Shaping a minibinder against a Paenibacillus LytTR protein

The starting design is a 71-residue minibinder that lays its strands and a helix against a LytTR family transcriptional regulator DNA-binding domain-containing protein from Paenibacillus. All structures and outcomes here are computed predictions, and none comes from a laboratory measurement.

Target sequence, possibly a single domain of the protein: MDIIGIKLDNRPGLLTDIAEISEFSLYEVNWIDPFRRTAHSAKVPAYHTKDHSFVTLDRLIDLERAYSKFGFKRYDQSTLINEQRVQDKVAAKNGTRIYFVDGSYVIVRSKLNM

Starting design: MKYFIEPTGSISPVIAEDGRKVYRIFIILYLINLKTGEKREVSSAVSITDSEEKAKQILRLQIKYHKGPVN

Predicted starting complex, target first:
Amino acid sequence: MDIIGIKLDNRPGLLTDIAEISEFSLYEVNWIDPFRRTAHSAKVPAYHTKDHSFVTLDRLIDLERAYSKFGFKRYDQSTLINEQRVQDKVAAKNGTRIYFVDGSYVIVRSKLNM
Amino acid sequence: MKYFIEPTGSISPVIAEDGRKVYRIFIILYLINLKTGEKREVSSAVSITDSEEKAKQILRLQIKYHKGPVN
């Protein structure tokens, strides 16, 4: 399933730089969480792959229901994890570190489930 | 000091060199000084897609992403 979104730069650009649009596959997404471009901007969903992150305009609550059939599950108030790409879960100080099959990871505030 | 980014844009159908119909998306960012009301163009870009529906999605994304107050 291909999605059109804004490709986030790994280095901060000027707020006046026009954003790059890209198509990406939902099957390559490891997790989705909220993102703000500035302190004054609305929160939007950011889709994280191994090397890139992409932004759309949907509400995260709508994505939880829409993507549950693709293996996405909410792990705290704001993070959707693609269970199909999880390799390992390890306890962290105030939550769980989730490793994905591509070697990337995210920390969620949920306690480790065994 | 506070500013506001006001994005604008349009979609124009065009014929590519190979004869296919494609859509040009034009985006312009204006910076508005909220103290003075002065407005100036600070960025512009052109992009192309082969679908009008994709062009509309891209325009909506650019408008929503860029619009808003900045410092």

The binder's strands cover the target loop running from L15 to A19, with binder L29, S43 and A45 gathered around target I18. Along the helix, binder K54, L61 and Y65 meet a neighboring surface that includes target I4, I6, I21 and E23. Each candidate carries substitutions in the binder and is compared with the working design, the best one so far.

What happens with S43G/S44T/N71G? Computed binding falls sharply. Binder S43 hydrogen-bonds to the backbone of target T16 and packs against I18, whereas glycine only grazes them. Binder position 44 stays marginal, N71G removes a faint touch on target H40, and binder I5 loses target L15. The missing serine side chain is a plausible cause, but the substitutions come together, so it cannot be singled out.

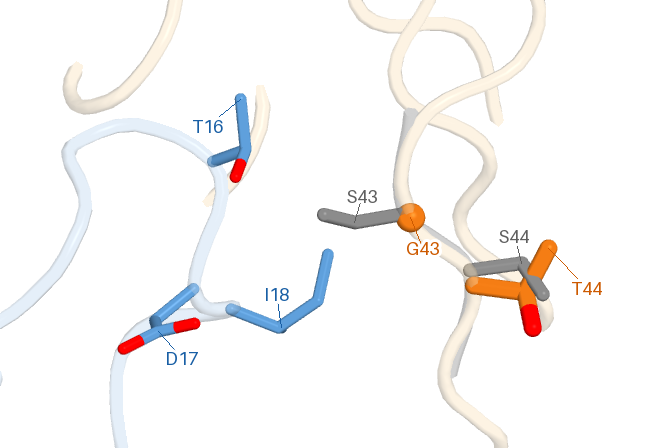
S43G/S44T near target T16, D17 and I18, with old side chains in gray, new ones in orange and target residues in blue. The close-ups each come from a single predicted structure, whose polar contacts are dashed; the text follows the consensus of the predictions, so the two can differ.

What does S44A do? Computed binding stays about level, and the working design is unchanged. Serine and alanine both just brush target I18, so this hydroxyl appears to contribute little.

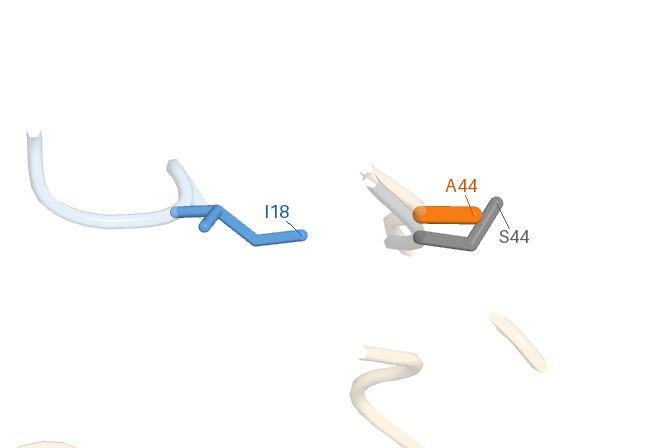
S44A beside target I18.

How does Y65A fare? Computed binding drops steeply. Binder Y65 rests against target I6, A19 and R37 and forms a backbone hydrogen bond with R37. With alanine, the binder can no longer be placed reliably. The broad ring probably fills a space that a methyl group leaves empty.

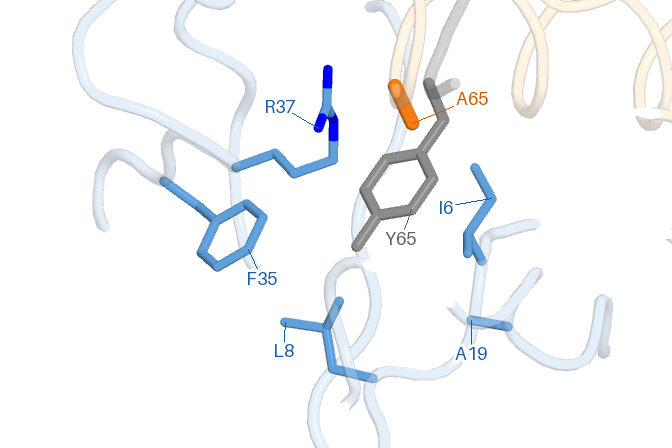
Y65A with target I6, L8, A19, F35 and R37.

What comes of S43M? Computed binding goes down by a wide margin. Methionine packs on target T16 and I18 but gives up serine's hydrogen bond to the T16 backbone. A nonpolar side chain may be a poor match so close to the loop's polar backbone.

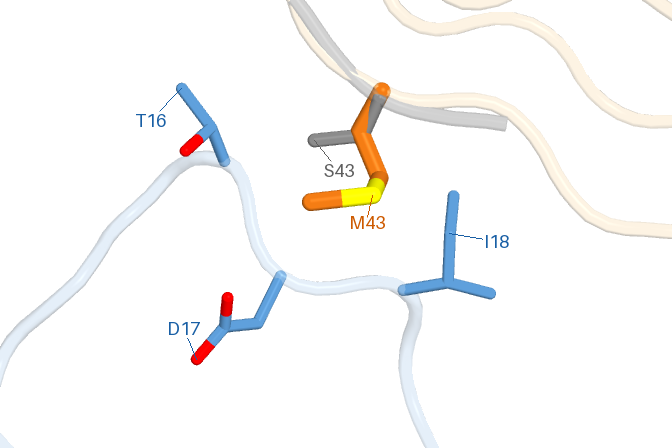
S43M against target T16, D17 and I18.

And S43D, at the same position? Computed binding hardly moves, so serine stays. Aspartate keeps the packing on target I18 and hydrogen-bonds to that residue's backbone instead of T16's. It also brings a negative charge close to target D17, and the new bond and the repulsion may roughly offset each other.

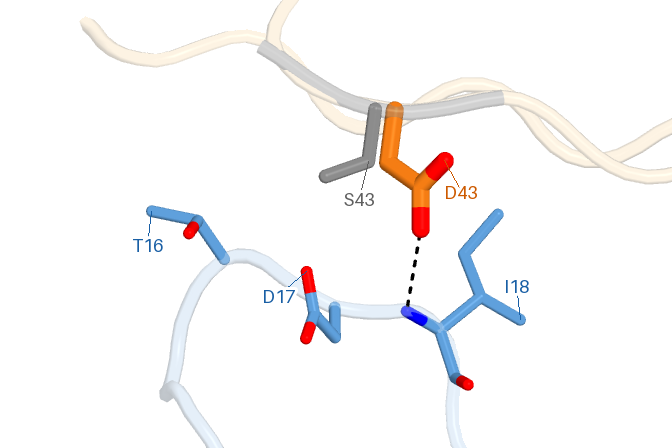
S43D alongside target T16, D17 and I18.

What is the effect of Q62H? Computed binding goes down. Binder Q62 hydrogen-bonds to the backbone of target A19 and packs against A19 and I21. Histidine retains the bond and the I21 contact but loses the packing on A19. Its rigid ring may fit less easily than a flexible glutamine, though the contacts differ only modestly.

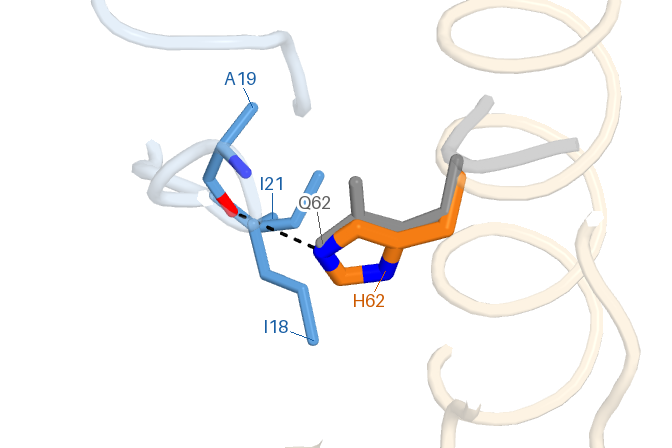
Q62H near target I18, A19 and I21.

Where does Q57H/L61H/P69A lead? To a large fall in computed binding, with no dependable placement of the binder. In the working design, Q57 only skims target I4, and P69 only skims target T38 and H40. Binder L61, by contrast, nestles among target I4, G5, I6, I21, T56 and L57. A polar ring in that largely hydrophobic patch is the likeliest problem, although L61H is not tested alone.

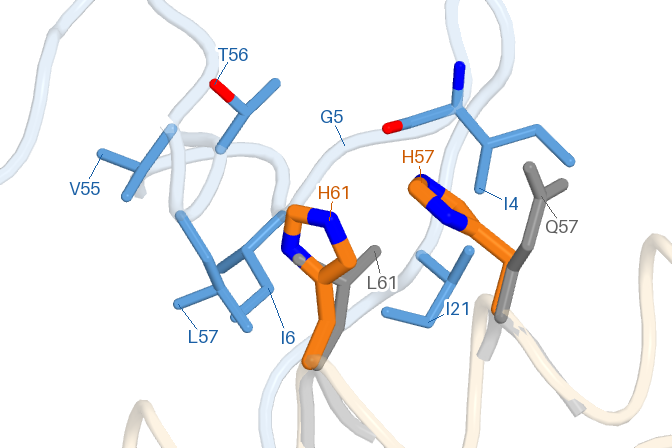
L61H and Q57H laid onto the earlier design's pose, with target I4, G5, I6, I21, V55, T56 and L57.

What follows from K64H? Computed binding goes up, and this candidate becomes the working design. Both lysine and histidine pack on target L57, so the contacts do not explain the gain. A compact, mostly uncharged ring might simply be a better neighbor for leucine than a long, charged chain.

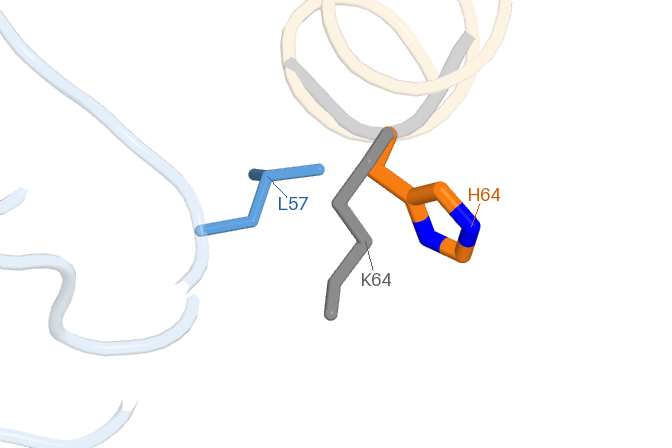
K64H next to target L57.

How does S43M behave with H64 in place? Computed binding declines, and serine is retained. The hydrogen bond to the target T16 backbone disappears again, and this time methionine packs only on I18. The result supports the idea that a nonpolar side chain suits this spot poorly.

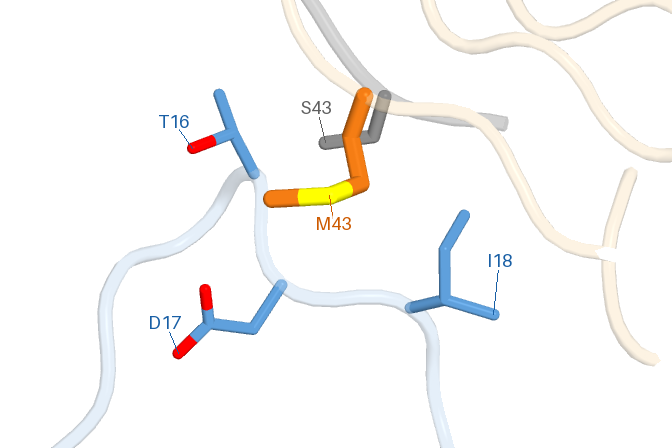
S43M in the H64 design, with target T16, D17 and I18.

What about S43F/Q57L/L61A? Computed binding plunges, and the prediction settles on no clear arrangement. Phenylalanine removes the hydroxyl that bonds to target T16, leucine replaces a glutamine that scarcely reaches target I4, and alanine strips away most of the side chain filling the patch around target I6 and I21. The changes at binder positions 43 and 61 could each be costly, and their shares cannot be separated.

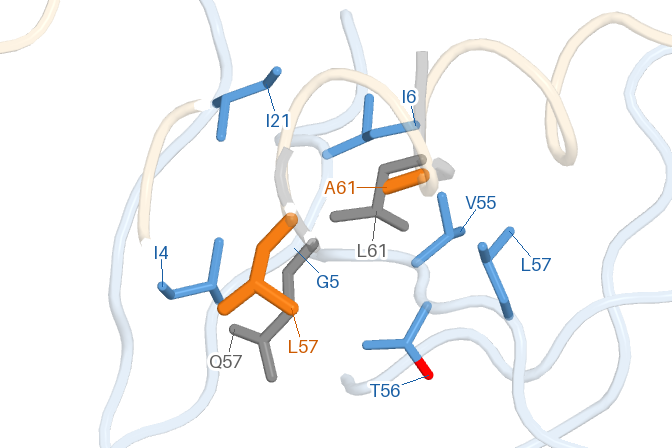
L61A and Q57L with target I4, G5, I6, I21, V55, T56 and L57.

What does M1P change? Computed binding rises, and P1 joins H64 in the working design. The methionine has no lasting contact with the target, while proline packs against target H40. Binder N71 also gains a hydrogen bond to H40. The more rigid residue may help both ends of the binder chain settle at this edge of the site.

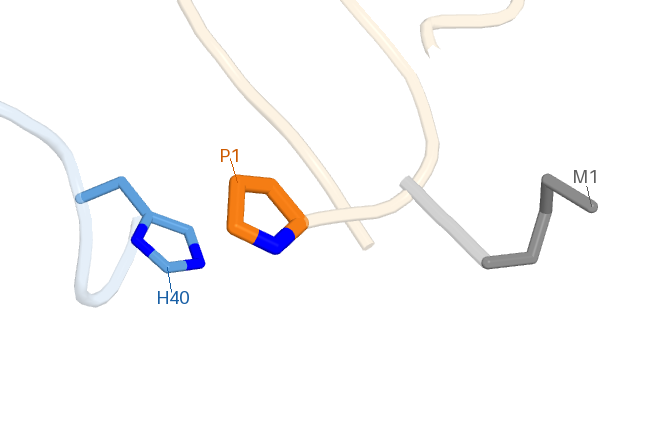
M1P near target H40, with the old binder laid onto the new pose.

How does V42K/A45Q/H66F turn out? Computed binding goes down despite several new contacts. Binder K42 trades valine's packing on target T16 for a salt bridge with D17, and binder Q45 adds a hydrogen bond to the target A19 backbone. Binder F66 gains packing on D17 but lacks histidine's bond to A19. Elsewhere, binder I5, I27 and L29 lose target L15, I18 and T16, respectively. The grip on the loop seems to shift toward D17, though no single substitution can be blamed from this candidate.

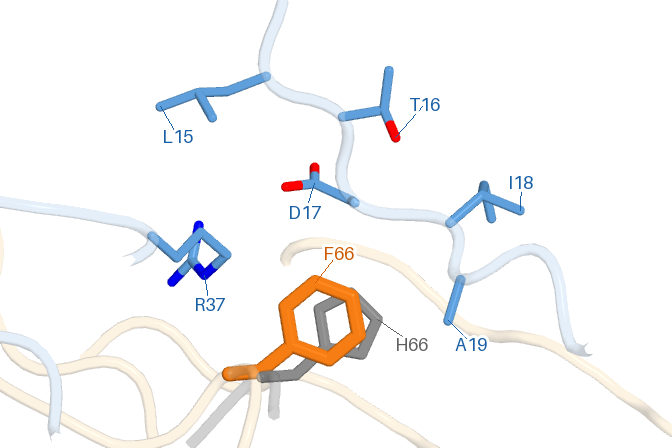
H66F, from V42K/A45Q/H66F, with target L15, T16, D17, I18, A19 and R37.

And H66F by itself? Computed binding is far lower. Binder F66 keeps the backbone hydrogen bond to target R37 and packs on D17, I18 and R37, but its ring cannot hydrogen-bond to the A19 backbone. Binder Y65 also loses A19, and binder I5 loses L15. This suggests that the A19 backbone needs a polar partner here, a role Q45 may partly fill in the previous candidate.

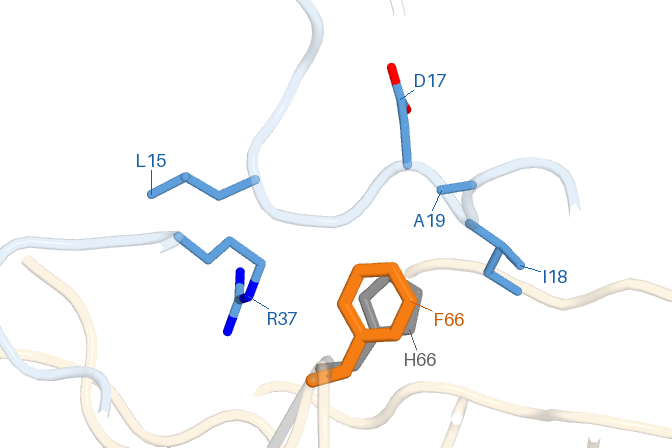
H66F alone, with target L15, D17, I18, A19 and R37.

What results from I5K? Computed binding drops heavily. Binder I5 packs on target L15, and with lysine there the binder has no convincing position on the target. A charge may be unwelcome beside that leucine, or losing a strand-favoring isoleucine may disturb the binder's own fold.

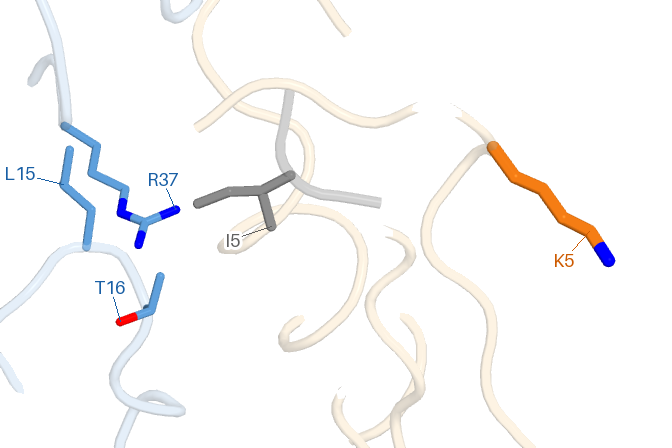
I5K laid onto the earlier design's pose, with target L15, T16 and R37.

What does S43E/S47V/H66Y bring? Computed binding goes up, and all three substitutions enter the working design. Binder E43 packs on target I18 without serine's bond to T16, showing that this bond is dispensable in this combination. Binder V47 reaches target I21, which serine does not steadily touch. Binder Y66 keeps the hydrogen bonds to the backbones of A19 and R37, its hydroxyl presumably supplying what phenylalanine lacks. Binder Q57 and Y65 gain target I4 and F35, respectively, while binder I5, I27 and L61 lose target L15, I18 and I4. The credit belongs to the set as a whole.

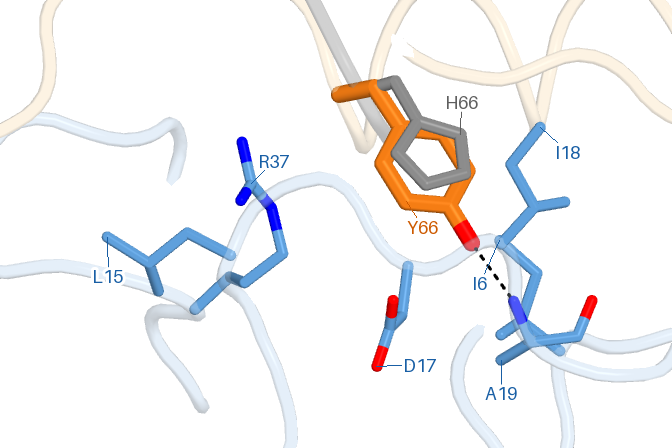
H66Y, from S43E/S47V/H66Y, with target I6, L15, D17, I18, A19 and R37.

How does K54Y play out? Computed binding suffers a large drop, and the complex becomes too uncertain to describe. Binder K54 packs on target I4 and forms a salt bridge with E23. Tyrosine cannot supply the positive charge, so the lost pairing is a likely cause, perhaps along with the ring's bulk.

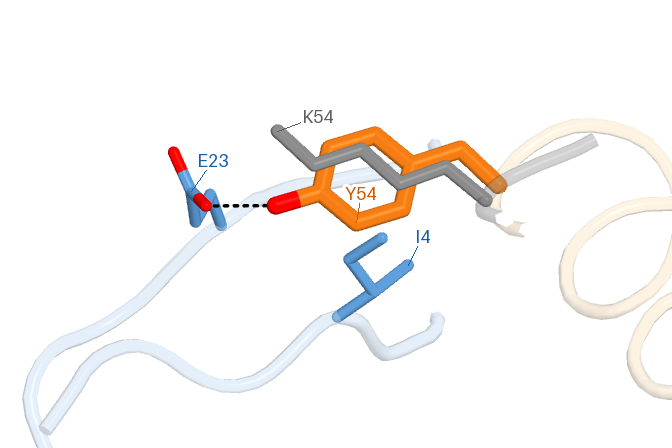
K54Y near target I4 and E23.

What is the outcome of L29V? Computed binding falls a long way, and leucine stays. Binder L29 spans target T16 and I18, but the shorter valine reaches only T16. Binder P1, V47 and Y65 also lose target H40, I21 and F35, respectively, even as binder I5 and L61 pick up contacts. Leucine's extra reach may hold the whole binder in register.

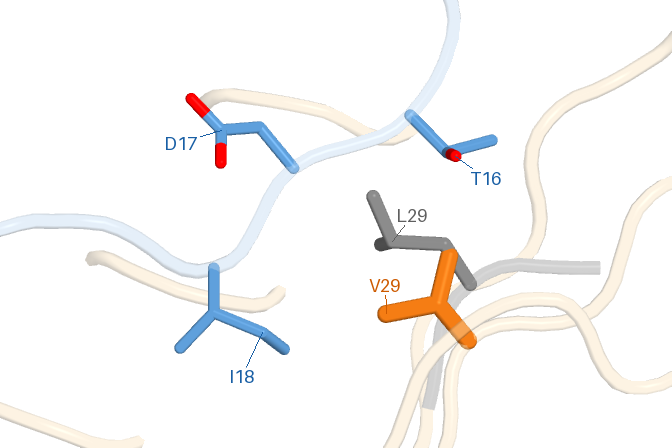
L29V with target T16, D17 and I18.

The best design overall carries M1P/S43E/S47V/K64H/H66Y. Its computed binding is far above that of the starting design, and its interface is predicted with confidence.

Final design: PKYFIEPTGSISPVIAEDGRKVYRIFIILYLINLKTGEKREVESAVVITDSEEKAKQILRLQIHYYKGPVN

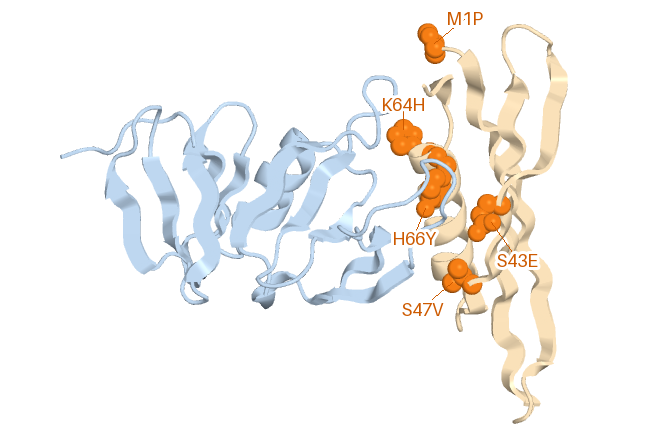
The whole final complex, with the target in pale blue, the binder in pale orange and side chains that differ from the start as orange spheres.

For this target, the predictions favor a helix with leucine at binder position 61, against the patch around target I6 and L57, and a large ring at 65, against target I6, F35 and R37. They favor lysine at 54 to pair with target E23, glutamine over histidine at 62, and histidine over lysine at 64. Position 66 does best with a ring that can hydrogen-bond to the target A19 backbone, such as histidine or tyrosine.

On the binder's strands, the predictions favor isoleucine at 5 and a leucine at 29 that spans target T16 and I18. Position 43 accepts polar serine or aspartate, and glutamate works in company with V47 and Y66. Proline at 1 adds a contact with target H40. The changes to avoid are shrinking L29 or Y65, removing the charge at 54, placing lysine at 5, methionine at 43 or phenylalanine at 66, and probably making position 61 small or polar.